Student: The target is a PARP catalytic domain-containing protein from Flavobacterium: MIKRYHGTSTNSANSIVGPPANINLTLGGGELGVGFYVGQSVSLCAGRAKSKYGTNTCLIEFKISPSNYYSLRILRIHNRDYVRRLWIRLNRTSNRNTYLFNYDIVRAPYAVIYYSLQEKFESLNAKNILETSRIRII

The starting nanobody, numbered sequentially, is: QVQLVESGGGLVQAGGSLRLSCAASGSISSIFYMGWYRQAPGKERELVAAIIFSDGKTYYADSVKGRFTISRDNAKNTVYLQMNSLKPEDTAVYYCAAKDIKSYKNYWGQGTQVTVSS

Computed backbone of the complex, before any changes:
């Protein structure tokens, strides 16, 4: 199983987990534009959630079957400077909340955190696969 | 396919108002958002305003916040941009845009000129 994590407020976590599970693709504002963001590091996702929401935070774990995950079209960005330059351009053109790469998943480094990756799920297919994965609050 | 037809552009004095309309037709059931972009000569095309179809959430460029309002007619497939307190800096070609989340296609109107004289 492939594991991915999303840190958020307690109220948002309950809405996401369901039942039924509900992933909201319209929550923009990330470095890669509009979509639902997950990470590979438990500690990083938990820390970023606490920084954003304070003490009323939860970490959601998604366990995704490899066959489902690799059925999705994944864009892999390896260059952190590309992510940083994209972020500058999205702010300059006001596209932070509307930008889509036209993939299912965009995997990239964080602009400022060198050793971890983020993934943005941005399509209906990607949403469905997350919603049908094994989801728990941890 | 989605077709977008803009109307409402023109010449207006600074401080004036215009209302742009964009009527969408065709297969619109999977539209993620509609909105307006603008492009002045020699500049990048930038987002002006967008409305998300699923929840009605709106987004604006910082330069137009408080002056422009995007809205959607629930009975029609039409999106409006009310442009108040217009400035010469708002002079551009305004393009209606729609993003289809199922097909990944971007649809664009032909553009309508907005000219704000001082």
């Amino acid at each position: 199983m492939i594991k991915r994590y999303h840190g958020t407020s307690t109220n948002s976590a309950n809405s996401i987990v369901g039942p039924p599970a509900n992933i909201n693709l319209t929550l923009g504002g990330g470095e890669l534009g509009v979509g639902f963001y997950v990470g590979q590091s438990v500690s990083l996702c938990a820390g970023r959630a606490k920084s954003k929401y304070g003490t009323n935070t939860c970490l959601i774990e998604f366990k995704i079957s490899p066959s489902n995950y690799y059925s999705l079209r994944i864009l892999r960005i390896h260059n952190r400077d590309y992510v940083r330059r994209l972020w500058i351009r999205l702010n300059r053109t006001s596209n932070r909340n509307t930008y889509l790469f036209n993939y299912d998943i965009v995997r990239a480094p964080y602009a400022v955190i060198y050793y971890s990756l983020q993934e943005k799920f941005e399509s209906l297919n990607a949403k469905n696969i997350l919603e049908t994965s094994r989801i728990r609050i941890i | 396919q989605v077709q977008l037809v803009e109307s409402g552009g023109g010449l207006v004095q600074a401080g004036g108002s215009l209302r742009l309309s964009c009527a969408a037709s065709g297969s619109i059931s999977s539209i993620f958002y509609m909105g307006w972009y603008r492009q002045a000569p020699g500049k990048e095309r930038e987002l002006v305003a967008a409305i998300i179809f699923s929840d009605g959430k709106t987004y604006y460029a910082d330069s137009v916040k408080g002056r422009f309002t995007i809205s959607r007619d629930n009975a029609k497939n039409t999106v409006y941009l009310q442009m108040n307190s217009l400035k010469p800096e708002d002079t551009a070609v305004y393009y209606c845009a729609a993003k289809d989340i199922k097909s990944y296609k971007n649809y664009w109107g032909q553009g309508t000129q907005v000219t704000v004289s001082s």

Every structure and binding effect here is predicted, not measured.

I need a binder at least as good as the start. Does F32L clear that bar?

Tutor: No, it is predicted to fall far short. Binder F32, in CDR1, rests against target T26, V34 and L100. With leucine, no reliable binding arrangement emerges, suggesting that this patch needs the broad aromatic ring.

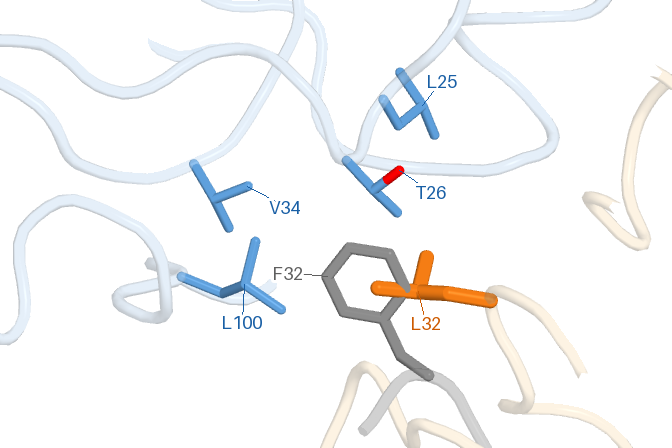
F32L near target L25, T26, V34 and L100, with the old side chain gray, the new one orange and target residues blue. These views use one predicted model apiece and draw its polar contacts as dashes; the text counts only contacts that most of the models share.

Student: Does I52T push affinity up or down?

Tutor: Down, steeply, in the prediction. Binder I52, in CDR2, leans on target T26, and the variant's placement is uncertain. Smaller, more polar threonine may cover that spot poorly.

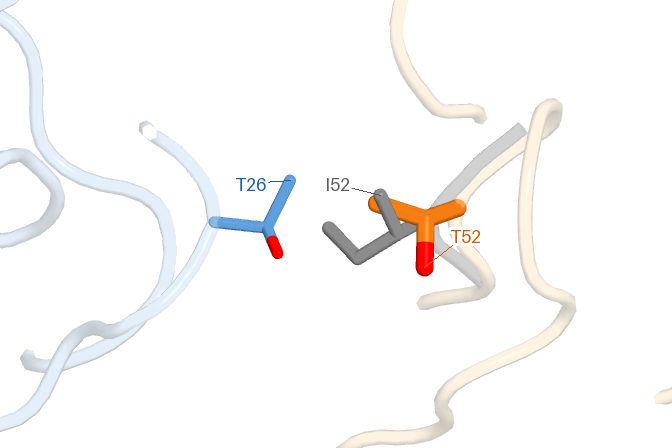
I52T, overlaid on the earlier pose, beside target T26.

Student: Would you expect S30G/K57R to destabilise the complex?

Tutor: Yes, severe destabilisation is expected. Binder S30 in CDR1 has no steady contact, and K57 in CDR2 only grazes target T26 and L27. These contacts don't explain why the variant lacks a dependable pose.

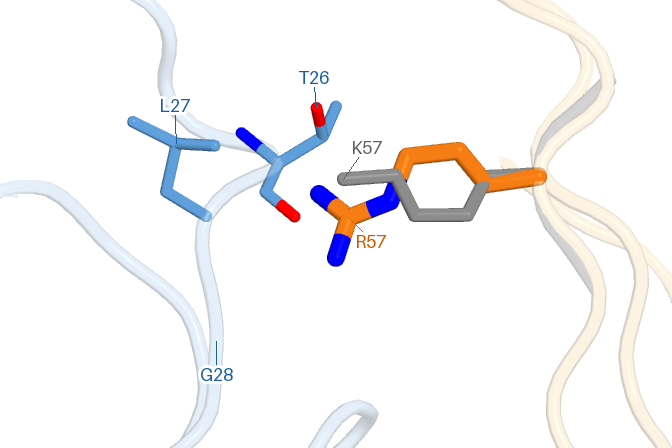
K57R, overlaid on the earlier pose, near target T26, L27 and G28.

Student: Can I101K be regarded as beneficial for engaging the target?

Tutor: No, it is modelled as highly detrimental. Binder I101, in CDR3, lies against target L124, and the variant has no convincing fit. A charge probably suits that hydrophobic neighbour badly.

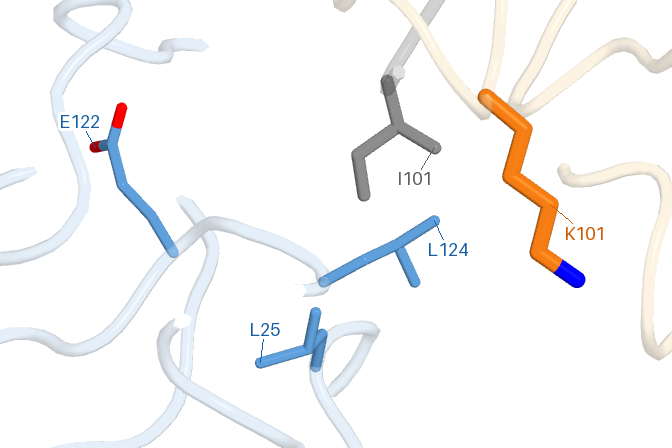
I101K, overlaid on the earlier pose, near target L25, E122 and L124.

Student: Claim: the N106D variant binds better than the incumbent. Agree or disagree?

Tutor: Agree, it is predicted to bind far better and becomes the incumbent. Binder N106 in CDR3 has no steady partner, whereas aspartate hydrogen-bonds to target N102, plausibly because carboxylate is a strong acceptor.

Elsewhere, binder F32 reaches target L25, binder Y33 hydrogen-bonds to the backbone of target T98, and binder I101 pairs backbone to backbone with target L124. Binder D55 loses its hydrogen bond to target T26, and binder K99 gives up its bond to target N102 and its packing against L100. The gain may reflect this whole rearrangement.

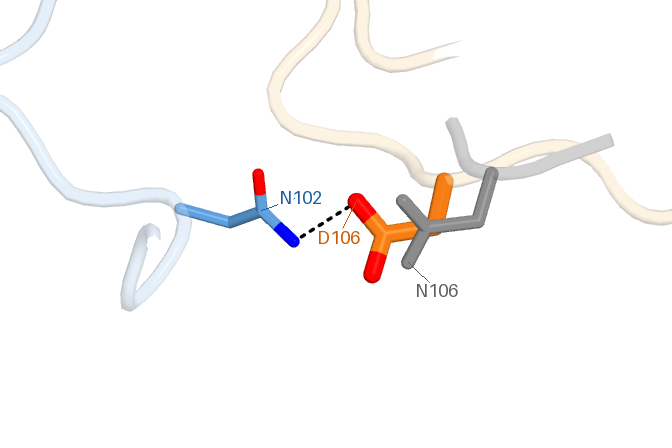
N106D beside target N102.

Student: With D106 carried forward, does A50V/K99R at least match the incumbent?

Tutor: No, its computed binding falls far short. Binder A50 in CDR2 just brushes target T98, as binder K99 in CDR3 does target L100. The variant finds no clear placement, and either bulkier side chain might crowd the interface.

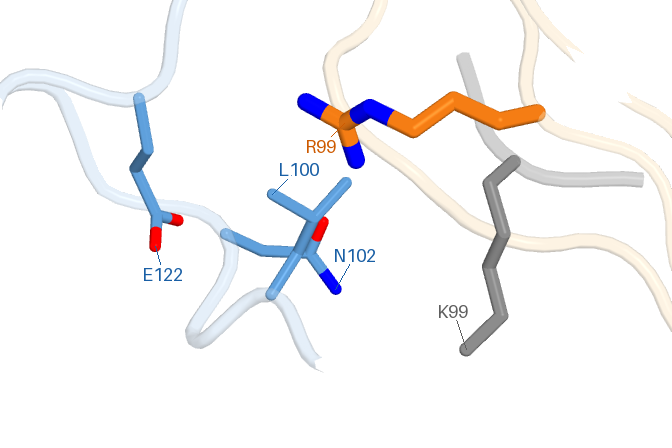
K99R, overlaid on the earlier pose, near target L100, N102 and E122.

Student: Which way does Y33R move affinity?

Tutor: Sharply down, by prediction. Binder Y33, in CDR1, both presses on target T98 and bonds to its backbone. Arginine yields no trustworthy pose, perhaps because a flexible, charged chain cannot do both jobs.

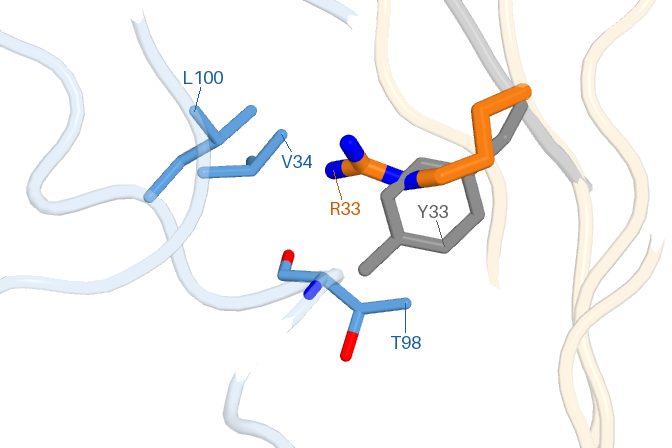
Y33R, overlaid on the earlier pose, near target V34, T98 and L100.

Student: Would S30G/D55G destabilise the complex?

Tutor: No, it is predicted to be stabilised, making this the incumbent. Binder position 30 has no steady contact either way, and position 55 loses a faint touch on target T26. In CDR3, binder K102 and Y104 gain packing against target L124 and S123, respectively.

The glycines may let the loops settle, though neither earns separate credit. Since S30G is tolerated here, K57R looks the likelier problem in the earlier S30G/K57R step.

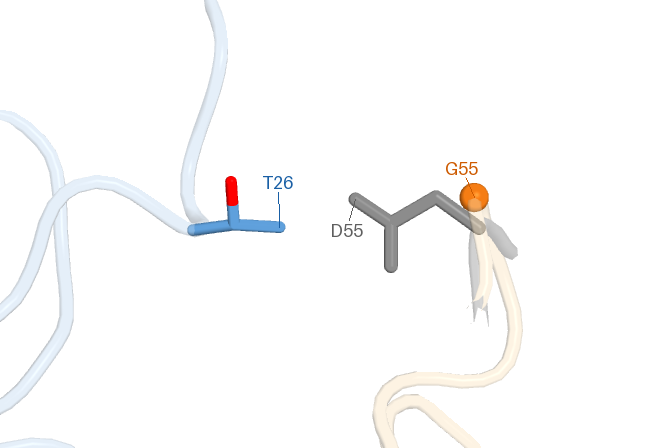
D55G beside target T26.

Student: Keeping both glycines, is Y104V beneficial?

Tutor: No, it is predicted to be very harmful. Binder Y104 nestles among target R73, N102, Y103, D104 and S123, hydrogen-bonding to that aspartate. Valine leaves the pose unresolved, presumably for lack of reach and a hydroxyl.

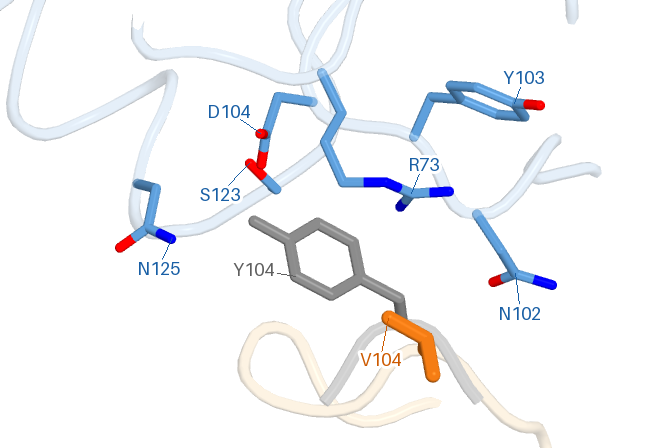
Y104V among target R73, N102, Y103, D104, S123 and N125.

Student: Claim: I52P/K99R improves on the incumbent. Agree?

Tutor: Disagree; modelled binding is far worse, with no settled arrangement. Binder I52 and K99 only skim target T26 and L100, respectively. Proline could distort CDR2, and K99R again accompanies a loss, but neither edit is isolated.

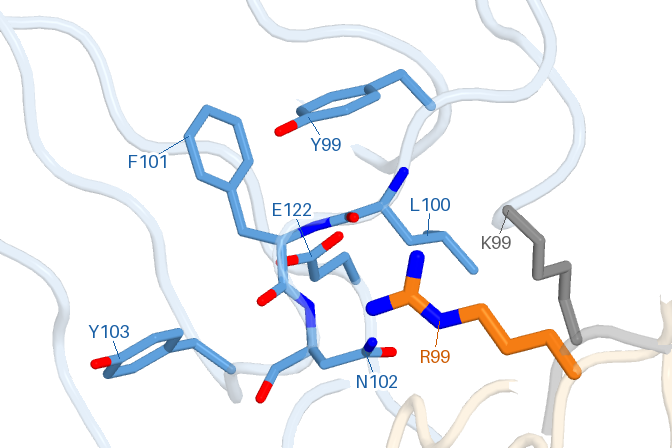
K99R, overlaid on the earlier pose, near target residues including L100, N102 and E122.

Student: Is I52F/Y104D at least as good as the incumbent?

Tutor: No, it is expected to fall well short. Binder F52 now packs against target T26 and V34, but the aspartate replacing binder Y104 scarcely reaches target R73 and N102. The nanobody shifts: its F32 leaves target V34, and its I101 loses the backbone bond to target L124. Losing the tyrosine probably outweighs the added packing.

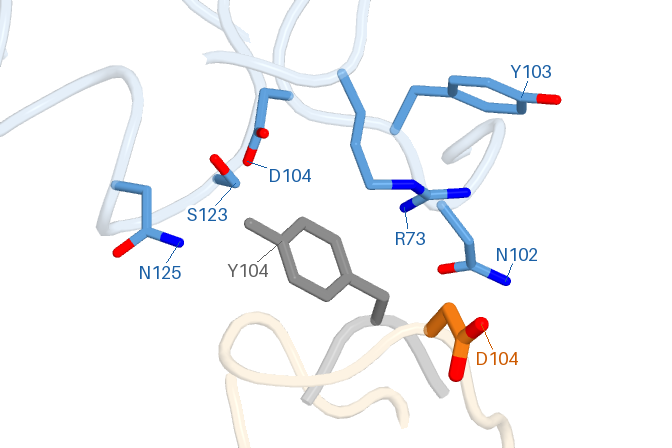
Y104D among target R73, N102, Y103, D104, S123 and N125.

Student: Does D100N/D106E raise or lower affinity?

Tutor: It lowers predicted affinity greatly. In CDR3, binder D100 grazes target N102, while binder D106 hydrogen-bonds to it. The variant has no reliable fit. Longer glutamate may misplace that bond, or the charge at binder position 100 may matter.

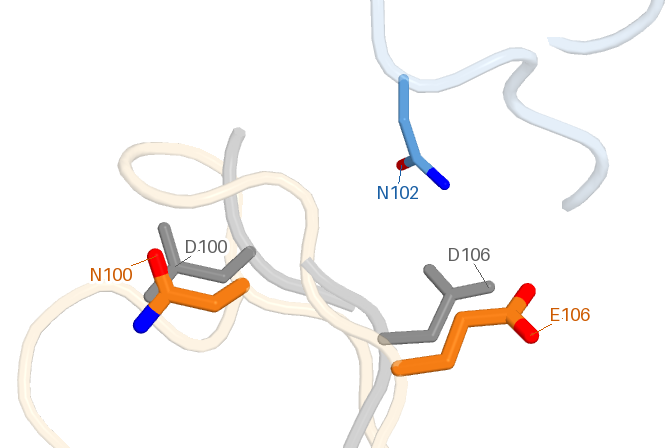
D100N/D106E beside target N102.

Student: Would you expect I101A to destabilise the complex?

Tutor: Yes, heavily, according to the prediction. Binder I101 touches target S123 and shares a backbone bond with target L124. Alanine keeps the backbone atoms yet, like lysine, gives no clear pose, so isoleucine's branched bulk may hold the loop in position.

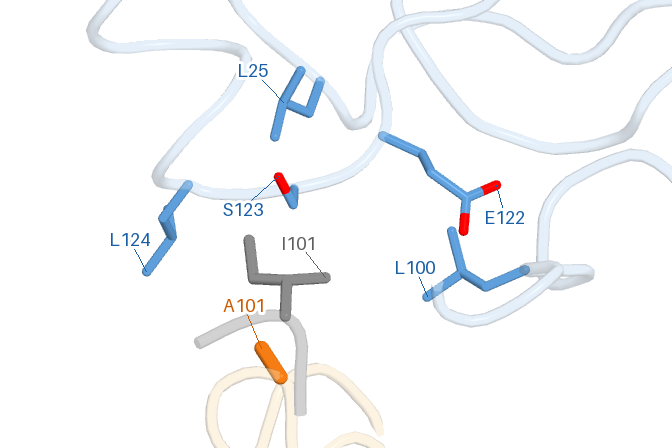
I101A near target L25, L100, E122, S123 and L124.

Student: Does F32G/Y33I benefit engagement?

Tutor: No, it is computed to be strongly detrimental. Binder F32 covers target L25, T26 and V34, and binder Y33 holds target T98. Removing both rings leaves the placement uncertain, consistent with the single edits at these positions.

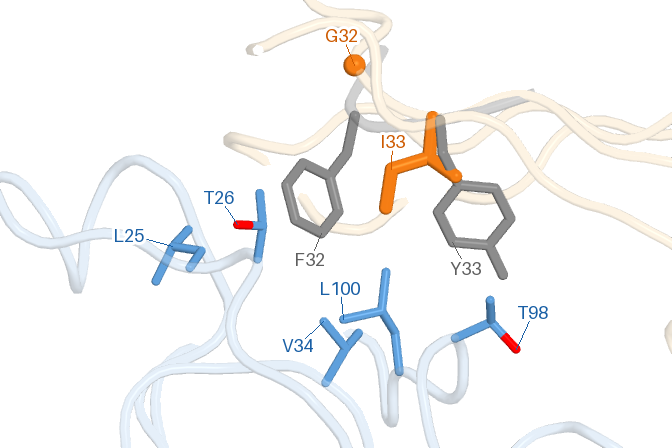
F32G/Y33I, overlaid on the earlier pose, near target L25, T26, V34, T98 and L100.

Student: Claim: Y59E/Y104T beats the incumbent. Agree or disagree?

Tutor: Disagree; predicted binding is much worse, without a credible pose. Binder Y59, in CDR2, hydrogen-bonds to the backbone of target T26 and rests on target N97. Losing binder Y104's broad contact around target D104 might suffice, so Y59E's share is unknown.

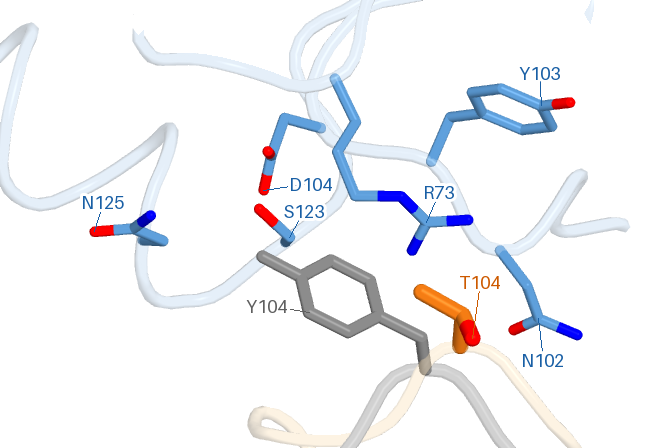
Y104T, overlaid on the earlier pose, near target residues including R73, D104 and S123.

Student: Does Y33K/Y59V clear the incumbent's bar?

Tutor: No, it is modelled far below it, with no dependable placement. The edits remove tyrosines that bond to the target backbone at T98 and T26. Given Y33R, lysine at binder position 33 is a plausible cause, though valine may contribute.

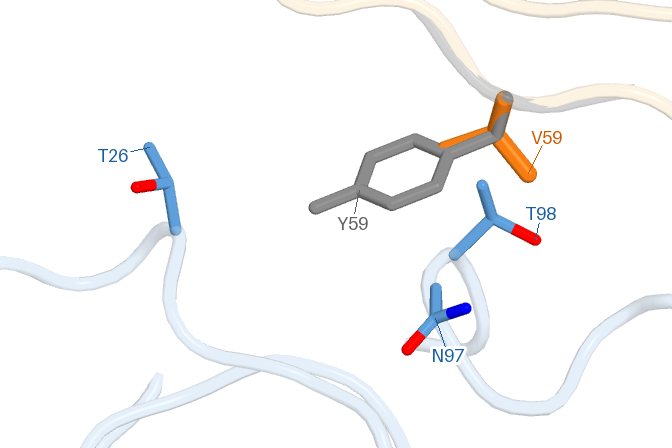
Y59V, overlaid on the earlier pose, near target T26, N97 and T98.

Student: Does Y59L push affinity up or down?

Tutor: Neither direction, the prediction suggests, so the incumbent stays. Leucine still lies against target N97 but cannot bond to the backbone of target T26. That bond appears dispensable when the packing survives.

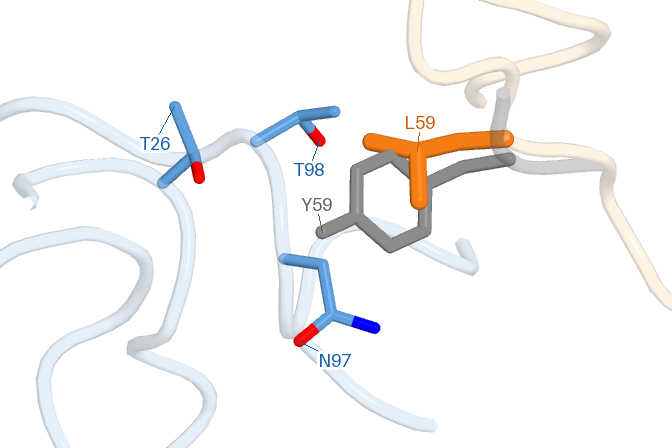
Y59L near target T26, N97 and T98.

Student: Would K99L destabilise the complex?

Tutor: Yes, a large destabilisation is predicted, and the pose becomes unclear. Binder K99 hardly meets target L100, so its direct contacts don't explain this.

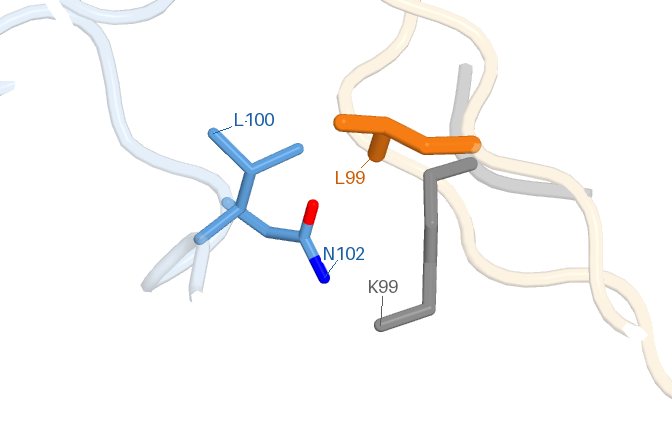
K99L, overlaid on the earlier pose, near target L100 and N102.

Student: Which design is best overall?

Tutor: The one carrying S30G/D55G/N106D, predicted to bind far better than the start, with a confidently modelled interface: QVQLVESGGGLVQAGGSLRLSCAASGSISGIFYMGWYRQAPGKERELVAAIIFSGGKTYYADSVKGRFTISRDNAKNTVYLQMNSLKPEDTAVYYCAAKDIKSYKDYWGQGTQVTVSS

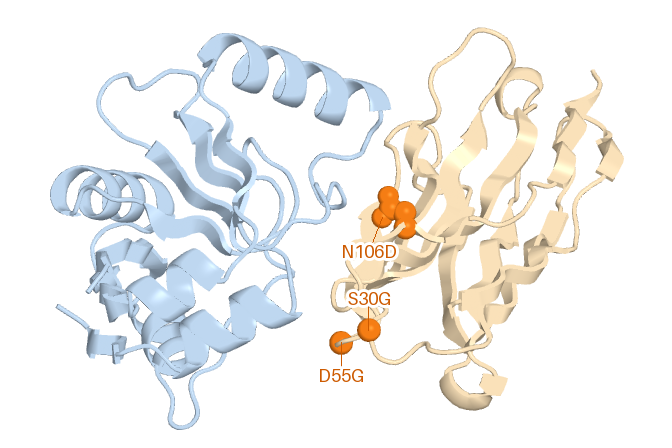
The final complex, with the target pale blue, the binder pale orange and the changes S30G/D55G/N106D as orange spheres.

Student: What does this target want from a binder?

Tutor: The predictions favor aromatic rings in CDR1: binder F32 against target L25, T26 and V34, and binder Y33 at target T98. In CDR3, they favor branched, hydrophobic I101 beside target S123 and L124, tyrosine at 104 reaching target D104, and aspartate at 106 bonding to target N102.

Binder position 59 accepts tyrosine or leucine against target N97, and glycines at binder positions 30 and 55 are favored when introduced together. The binder's framework also engages target R92 to N95 through Y37, E44, E46 and L47, including a salt bridge from E44 to target R92, although no step tests those positions.

The predictions argue against shrinking binder F32, I101 or Y104, putting positive charge at 33 or 101, and assuming that lightly contacting residues such as binder I52 and K99 are free to change.